Substitutions in a minibinder against a Kordia intein

A histidine, whose ring can both pack against a partner and hydrogen-bond to it, stands out among the aliphatic, polar and charged side chains of the site studied here. The target is an intein from Kordia, possibly a single domain of it, and the binder has 81 residues. All structures and effects on binding come from computation rather than experiment.

Target sequence: MKKIYLILIFAFSILFSNAQQKKEIVFLFEDGKDALIENTNEYIYAINREHHFRYRKKDDKKTIVNYASIKNNIFTYETFLKLNKGKKFPDFFSEYTFLIYQKKNESSGFLIEVEKIWLVEEKIID

Starting binder: MLEKILELIKENNLSLFIKGKISEEVLEEIIETFKEKIDEDDDIEEEIIIKGVKFKFRKKNGYFVFEDEKDNLAILRPKKQ

The predicted pose of the binder on its target:
Amino acid sequence: MKKIYLILIFAFSILFSNAQQKKEIVFLFEDGKDALIENTNEYIYAINREHHFRYRKKDDKKTIVNYASIKNNIFTYETFLKLNKGKKFPDFFSEYTFLIYQKKNESSGFLIEVEKIWLVEEKIID
Amino acid sequence: MLEKILELIKENNLSLFIKGKISEEVLEEIIETFKEKIDEDDDIEEEIIIKGVKFKFRKKNGYFVFEDEKDNLAILRPKKQ
Repeated sequence: MKKIYLILIFAFSILFSNAQQKKEIVFLFEDGKDALIENTNEYIYAINREHHFRYRKKDDKKTIVNYASIKNNIFTYETFLKLNKGKKFPDFFSEYTFLIYQKKNESSGFLIEVEKIWLVEEKIID
Repeated sequence: MLEKILELIKENNLSLFIKGKISEEVLEEIIETFKEKIDEDDDIEEEIIIKGVKFKFRKKNGYFVFEDEKDNLAILRPKKQ
């Protein structure tokens, strides 16, 4: 087996292993306090209008769930940061799967898997 | 290129997210549009042409969104006070 294929297989395996072990963090979306930016191919959720997350429509990772099924994974952004006190910012974000809960009725809503994106002010990234 | 964009962000006190390929020349015009529209209260949705590139421009919830036909995207807002 060629060395380059072994490196690619190993890197791919690491990515899958991390996904299987990632803890889920759910943020409740509240229109007004939070903002939704609807684009052609993605949604941008702005938690507290400060912390940005992207849902790419092609990923098709939006489901309807009962609030009770996710209530134990609910964080505010502030409590999520406190949970990770002592870890290297922003590296610890890679340990988690982020989800947005958008209420539809009293007991259910959309659960949407999202990825953290960074505006320049949130961190200096190319 | 990147150094110039960071300078523009700092000079204009804004936050910026870019997806895809948007040239420095186009981005400068996008920033100028942001500056012209920042004080308007009303939501905006219009088409604009910048250096031959057609953008759908939207202002909503304090965000300025520029989306072209090739899935390139620029999102701007004033820096949080």

In the starting model, binder Tyr63 meets this histidine, His52, while binder Leu16 pairs its backbone with target Val120. Each variant is compared with the reference, the best design up to that point. Substitutions always refer to the binder.

(1) E40L+R77P is expected to reduce affinity sharply. Binder Arg77 hydrogen-bonds to the backbone of target Arg49 in the reference, whereas binder Glu40 has no lasting contact. Proline cannot donate that bond and may distort the fifth strand, but the variant has no reliable placement in which to check this.

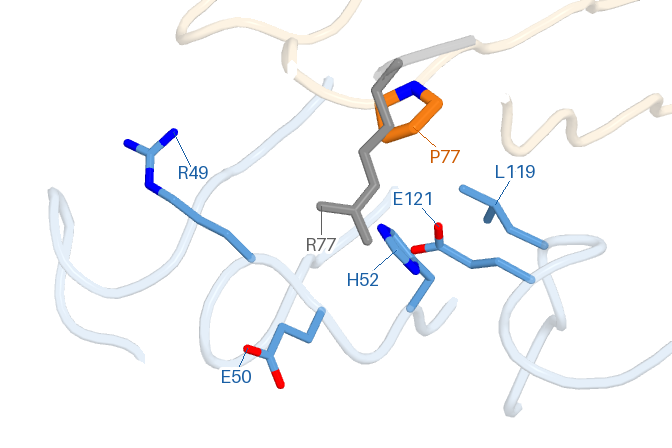
R77P is overlaid on the earlier pose near target Arg49, Glu50 and His52, with the old side chain gray, the new one orange and target residues blue. Throughout, dashed lines are the polar contacts of just the one model drawn; only those that persist from model to model count as bonds in the text.

(2) With S15R+L73K, predicted binding is much weaker. In the reference, binder Ser15 touches target Leu119 and hydrogen-bonds to Glu121, and binder Leu73 rests on target Asn39. Long cationic side chains may fit these strand positions poorly, although no dependable complex emerges to show how.

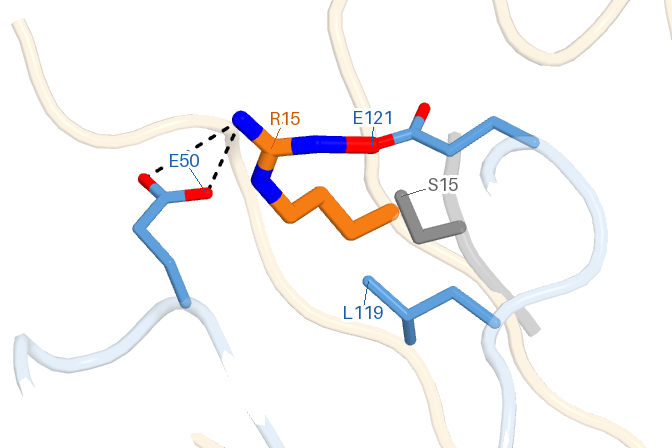
S15R is shown with target Glu50, Leu119 and Glu121.

(3) K10R+F17Y improves predicted binding and becomes the reference. On the binder's first strand, Tyr17 keeps phenylalanine's packing against target Ile117 and Leu119 and adds a hydrogen bond to Arg54. Binder position 10, in the first helix, makes no steady contact in either form, so the hydroxyl is the likelier contributor, though it is not tested alone.

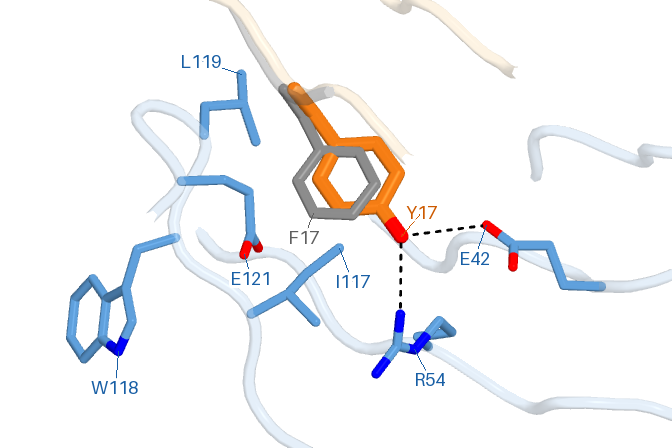
F17Y appears among target Glu42, Arg54, Ile117 and Leu119.

(4) I18V+E67N scores far below the reference. Glu67, on the binder's fourth strand, hydrogen-bonds to both the backbone and side chain of target Thr40, which the shorter asparagine scarcely reaches. Valine at binder position 18 also gives up packing against target Ile124, so either shortening could matter.

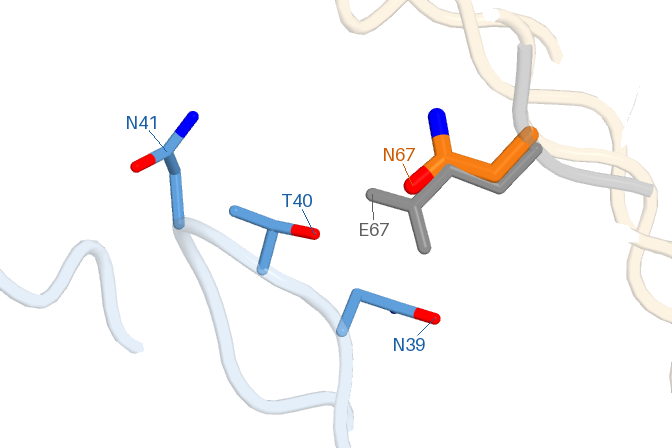
E67N is drawn beside target Asn39, Thr40 and Asn41.

(5) For Y17H+E67I, predicted binding is greatly reduced. Isoleucine cannot reproduce the hydrogen bonds from binder Glu67 to target Thr40, and histidine offers less surface than tyrosine to target Ile117 and Leu119. Both explanations are inferences, as the variant cannot be positioned with confidence.

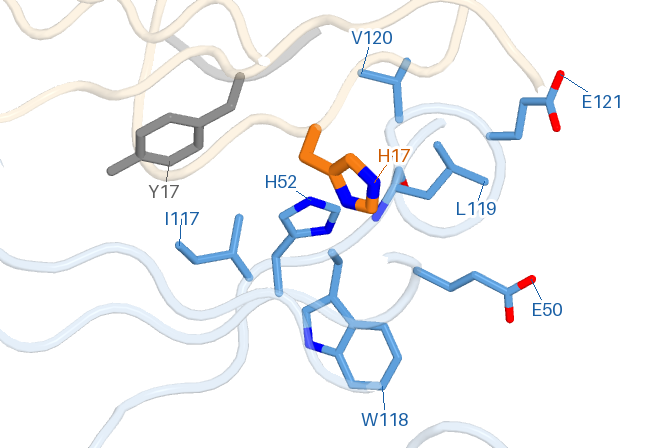
Y17H is shown with target Ile117, Trp118 and Leu119.

(6) Y17F+K19R is expected to reduce affinity substantially. Binder Phe17 retains its hydrophobic contacts but loses the bond to target Arg54. Binder Arg19 keeps lysine's salt bridge with target Glu42, yet lies close to the like charge of Arg54. The missing hydroxyl and the repulsion may both contribute.

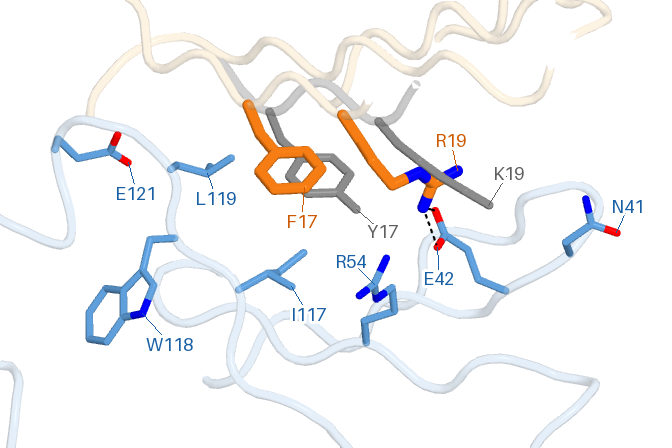
Y17F+K19R is seen against target Glu42, Arg54, Ile117 and Leu119.

(7) Predicted binding is weaker with E67H+K80N. Binder His67 only grazes target Thr40, forfeiting glutamate's hydrogen bonds. That seems the larger loss, since binder Lys80, in the terminal loop, has only a marginal contact with target Glu50 to surrender.

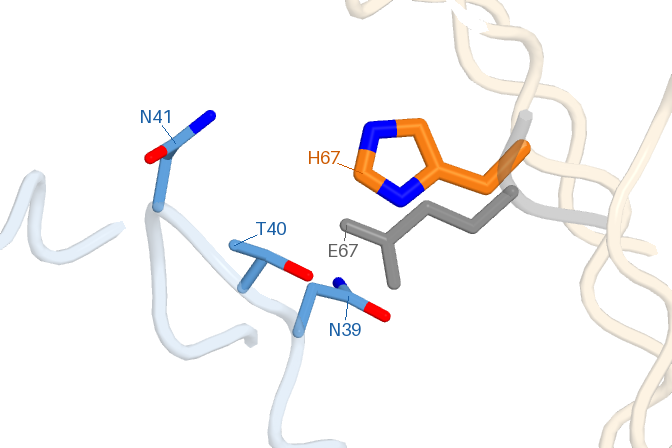
E67H appears next to target Asn39, Thr40 and Asn41.

(8) Y63L+D71G scores well below the reference. Before substitution, Tyr63 on the binder's fourth strand lies against target Ile37, Ala46 and His52 and hydrogen-bonds to the histidine, while binder Asp71 bonds to target Asn41. Neither new side chain can form such bonds, which may be why no convincing binding mode is found.

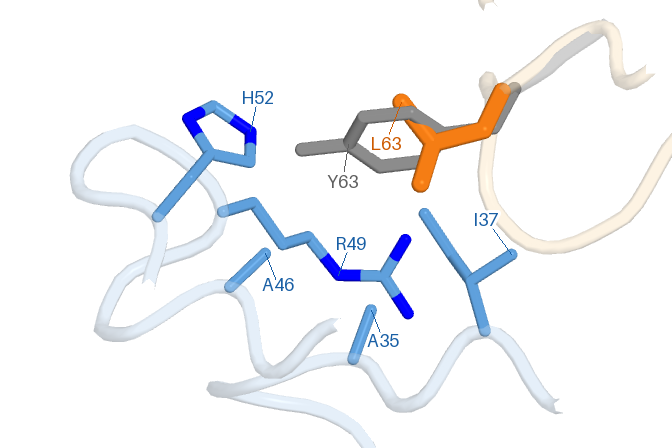
Y63L is superimposed on the earlier pose beside target Ile37, Ala46 and His52.

(9) I9L+D71I is expected to enhance affinity, and both substitutions are carried forward. Leu9 in the binder's first helix packs against target Glu121, where isoleucine had no steady contact, and neighbouring binder Arg10 gains a salt bridge to the same glutamate. On the fifth strand, binder Ile71 exchanges aspartate's hydrogen bond to target Asn41 for packing on Thr40. A closer fit at either place could explain the gain.

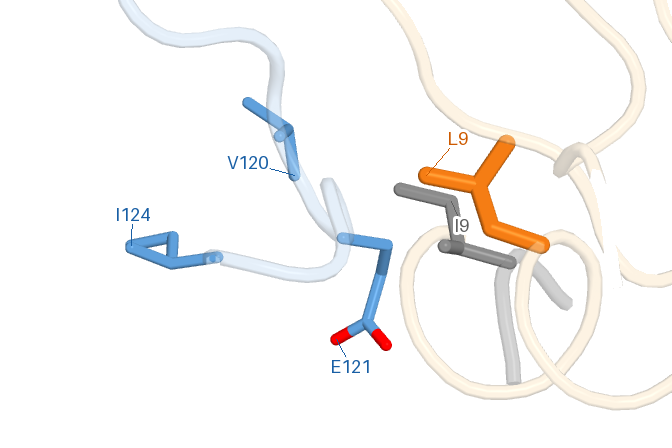
I9L is shown with target Val120, Glu121 and Ile124.

(10) N61Q+R77V makes predicted binding much weaker. In a binder loop, Gln61 reaches the backbone of target Leu36 but keeps only part of asparagine's hold on Arg49. Binder Val77 loses the bond to that arginine's backbone, and the binder's Leu9 and Arg10 release target Glu121. The new contacts apparently do not compensate.

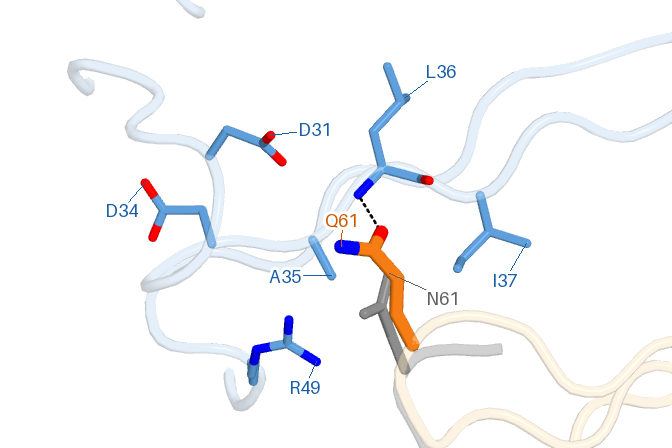
N61Q is drawn near target Ala35, Leu36 and Arg49.

(11) K19D+D41P scores above the reference and replaces it. Binder Lys19 had been sitting near target Arg54 and Arg56, and aspartate turns this likely repulsion into a salt bridge with Arg56, despite the nearby target Glu42. Binder Pro41 lies in a loop with no steady target contact, although an effect on the fold cannot be excluded.

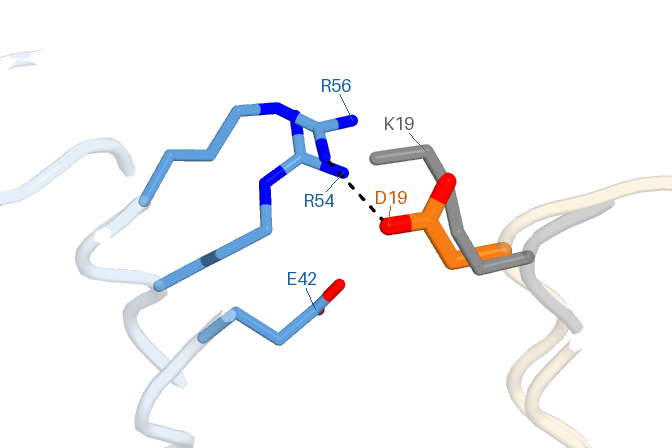
K19D appears with target Glu42, Arg54 and Arg56.

(12) With L14M+E67A, predicted binding is severely reduced. Alanine removes the carboxylate through which binder Glu67 holds target Thr40, whereas binder Leu14 only brushes target Val120 and Glu121. Position 67 is the more plausible cause, but the variant's orientation on the target is uncertain.

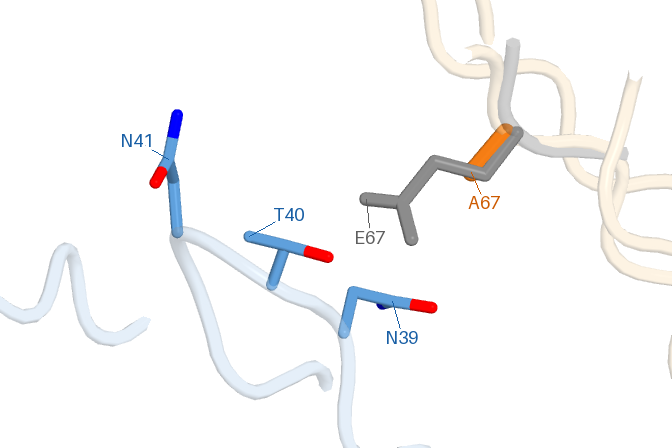
E67A is laid over the earlier pose by target Asn39, Thr40 and Asn41.

(13) R10L+E67D is expected to reduce affinity greatly. Binder Asp67 preserves the hydrogen bonds to target Thr40 but not the packing, and binder Leu10 loses arginine's salt bridge with target Glu121. Glutamate's length may therefore matter, though its effect cannot be separated from the loss in the helix.

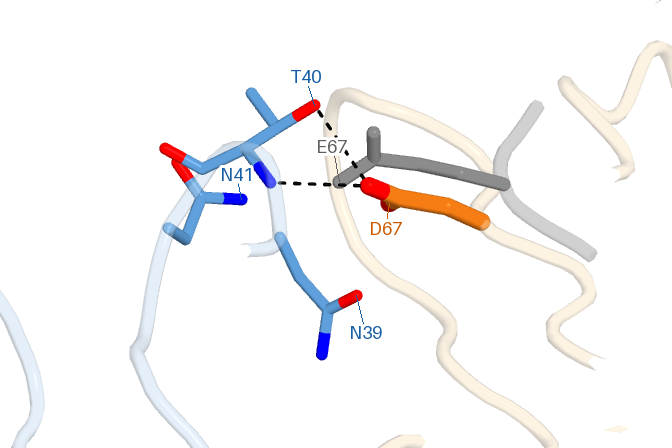
E67D is shown alongside target Asn39, Thr40 and Asn41.

(14) L6Q+Y63F falls far below the reference in predicted binding. Binder Phe63 still touches target Ile37 but no longer engages His52. In the helix, binder Gln6 replaces a faint contact with hydrogen bonds to the backbone of target Val120 and Lys123, while binder Leu9 and Arg10 lose target Glu121. Either the absent hydroxyl or the rearranged helix contacts could be responsible.

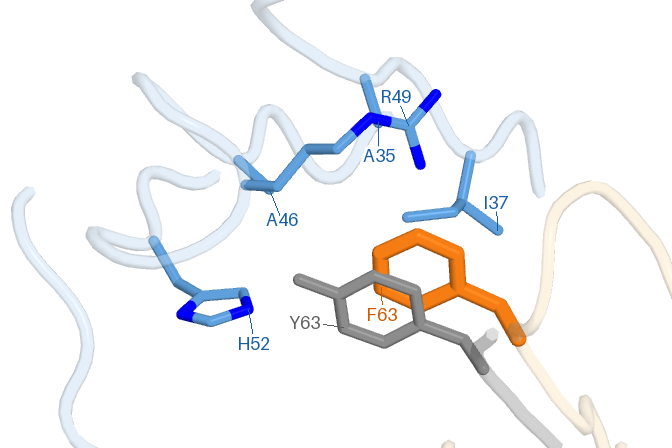
Y63F is seen among target Ala35, Ile37 and His52.

(15) Predicted binding is much reduced for D19Y+R58S. Binder Tyr19 lacks aspartate's salt bridge to target Arg56. On the third strand, binder Ser58 appears too short to replace arginine's hydrogen bonds to target Asn39 and the Glu38 backbone, although binder Lys60 takes over the latter.

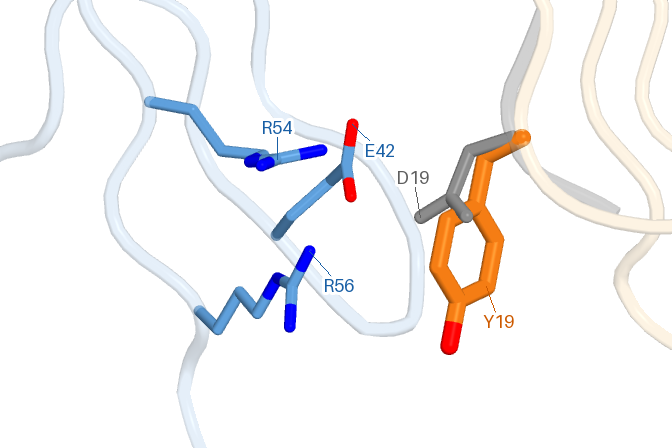
D19Y is drawn with target Glu42, Arg54 and Arg56.

(16) Y17F+D19K, which restores two starting residues, scores far below the reference. Binder Phe17 loses tyrosine's hydrogen bonds to target Glu42 and Arg54, and its packing on Glu42 and Ile44. Binder Lys19 pairs with target Glu42 instead of Arg56 and approaches Arg54. As in variant 6, a plain ring combined with a cation seems ill suited to this patch.

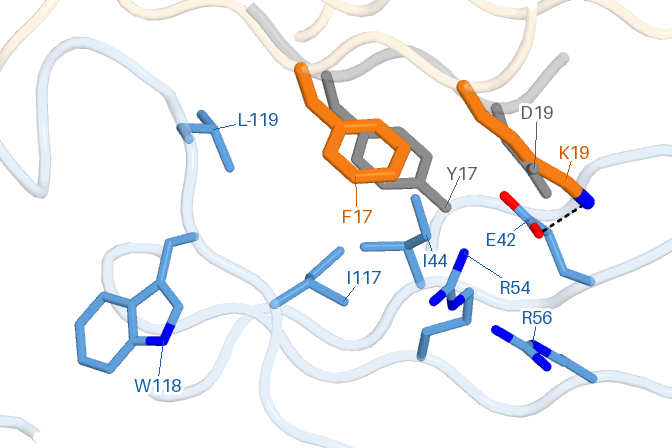
Y17F+D19K appears against target Glu42, Ile44, Arg54 and Arg56.

(17) R58S+Q81E is expected to reduce affinity markedly. Binder Ser58 again loses the bonds to target Glu38 and Asn39, binder Lys60 again steps in at Glu38, and the binder's Leu9 and Arg10 let go of target Glu121. Binder position 81 has no stable contact either way, so this result and variant 15 implicate Arg58 without isolating it.

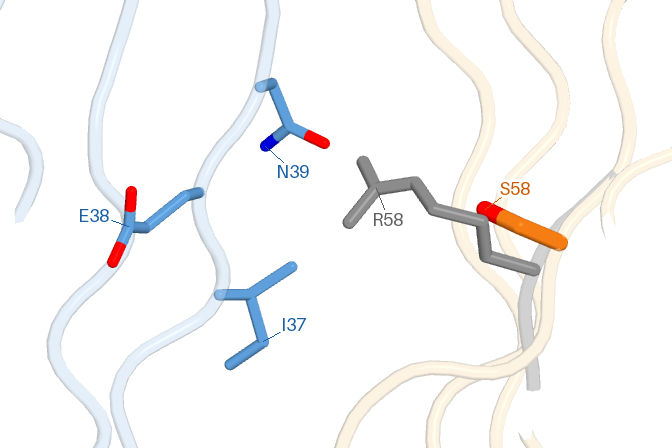
R58S is shown near target Ile37, Glu38 and Asn39.

(18) For R10K+I75K, predicted binding is far weaker. Lysine could in principle keep the salt bridge from binder Arg10 to target Glu121. Binder Ile75, on the fifth strand, lightly touches target Ile37, Asn39 and Ile44, so a charge there may be costly to bury. Without a trustworthy pose, this remains conjecture.

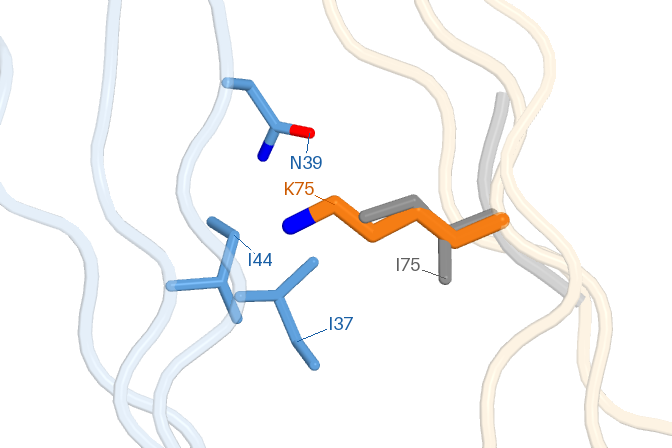
I75K is placed on the earlier pose beside target Ile37, Asn39 and Ile44.

(19) V65Q+K80H scores well below the reference. Where valine made only glancing contact, binder Gln65 hydrogen-bonds to target Asn39 and the Glu38 backbone, but binder Arg58 loses its own bond to Asn39, suggesting competition. Binder His80 trades lysine's salt bridge with target Glu50 for a bond to the Arg49 backbone, which may also be a poor exchange.

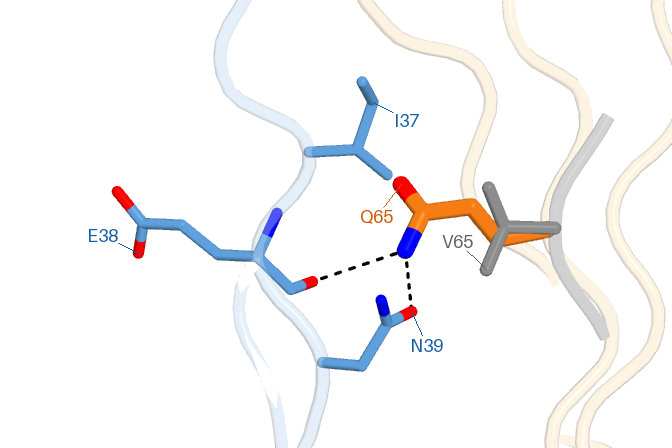
V65Q is drawn next to target Ile37, Glu38 and Asn39.

The best design is variant 11, which carries I9L+K10R+F17Y+K19D+D41P+D71I. Its predicted binding is much stronger than that of the starting binder, and its interface is modelled with confidence.

Final binder: MLEKILELLRENNLSLYIDGKISEEVLEEIIETFKEKIDEPDDIEEEIIIKGVKFKFRKKNGYFVFEDEKINLAILRPKKQ

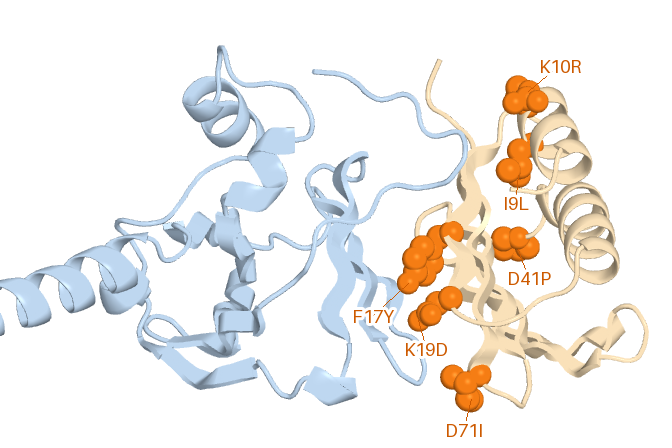
The final complex is shown with the target pale blue, the binder pale orange and the side chains that differ from the start as orange spheres.

Because substitutions come in pairs, preferences at single positions are inferred. On the binder's first strand, the predictions favor a tyrosine at 17, which covers target Ile117 and Leu119 while bonding to Glu42 and Arg54, and an aspartate at 19 facing target Arg56. Across the sheet, they favor binder Tyr63 against target His52, binder Glu67 at target Thr40 with a nonpolar Ile71 alongside, and binder arginines at 58 and 77 that reach the target backbone. In the helix, binder Leu9 and Arg10 supply packing and a complementary charge for target Glu121.

The predictions disfavor variants that remove either tyrosine hydroxyl, shorten binder Arg58, Glu67 or Arg77, or put a positive charge at binder position 19 or 75. New hydrogen bonds appear to be of little value when established contacts are lost in exchange.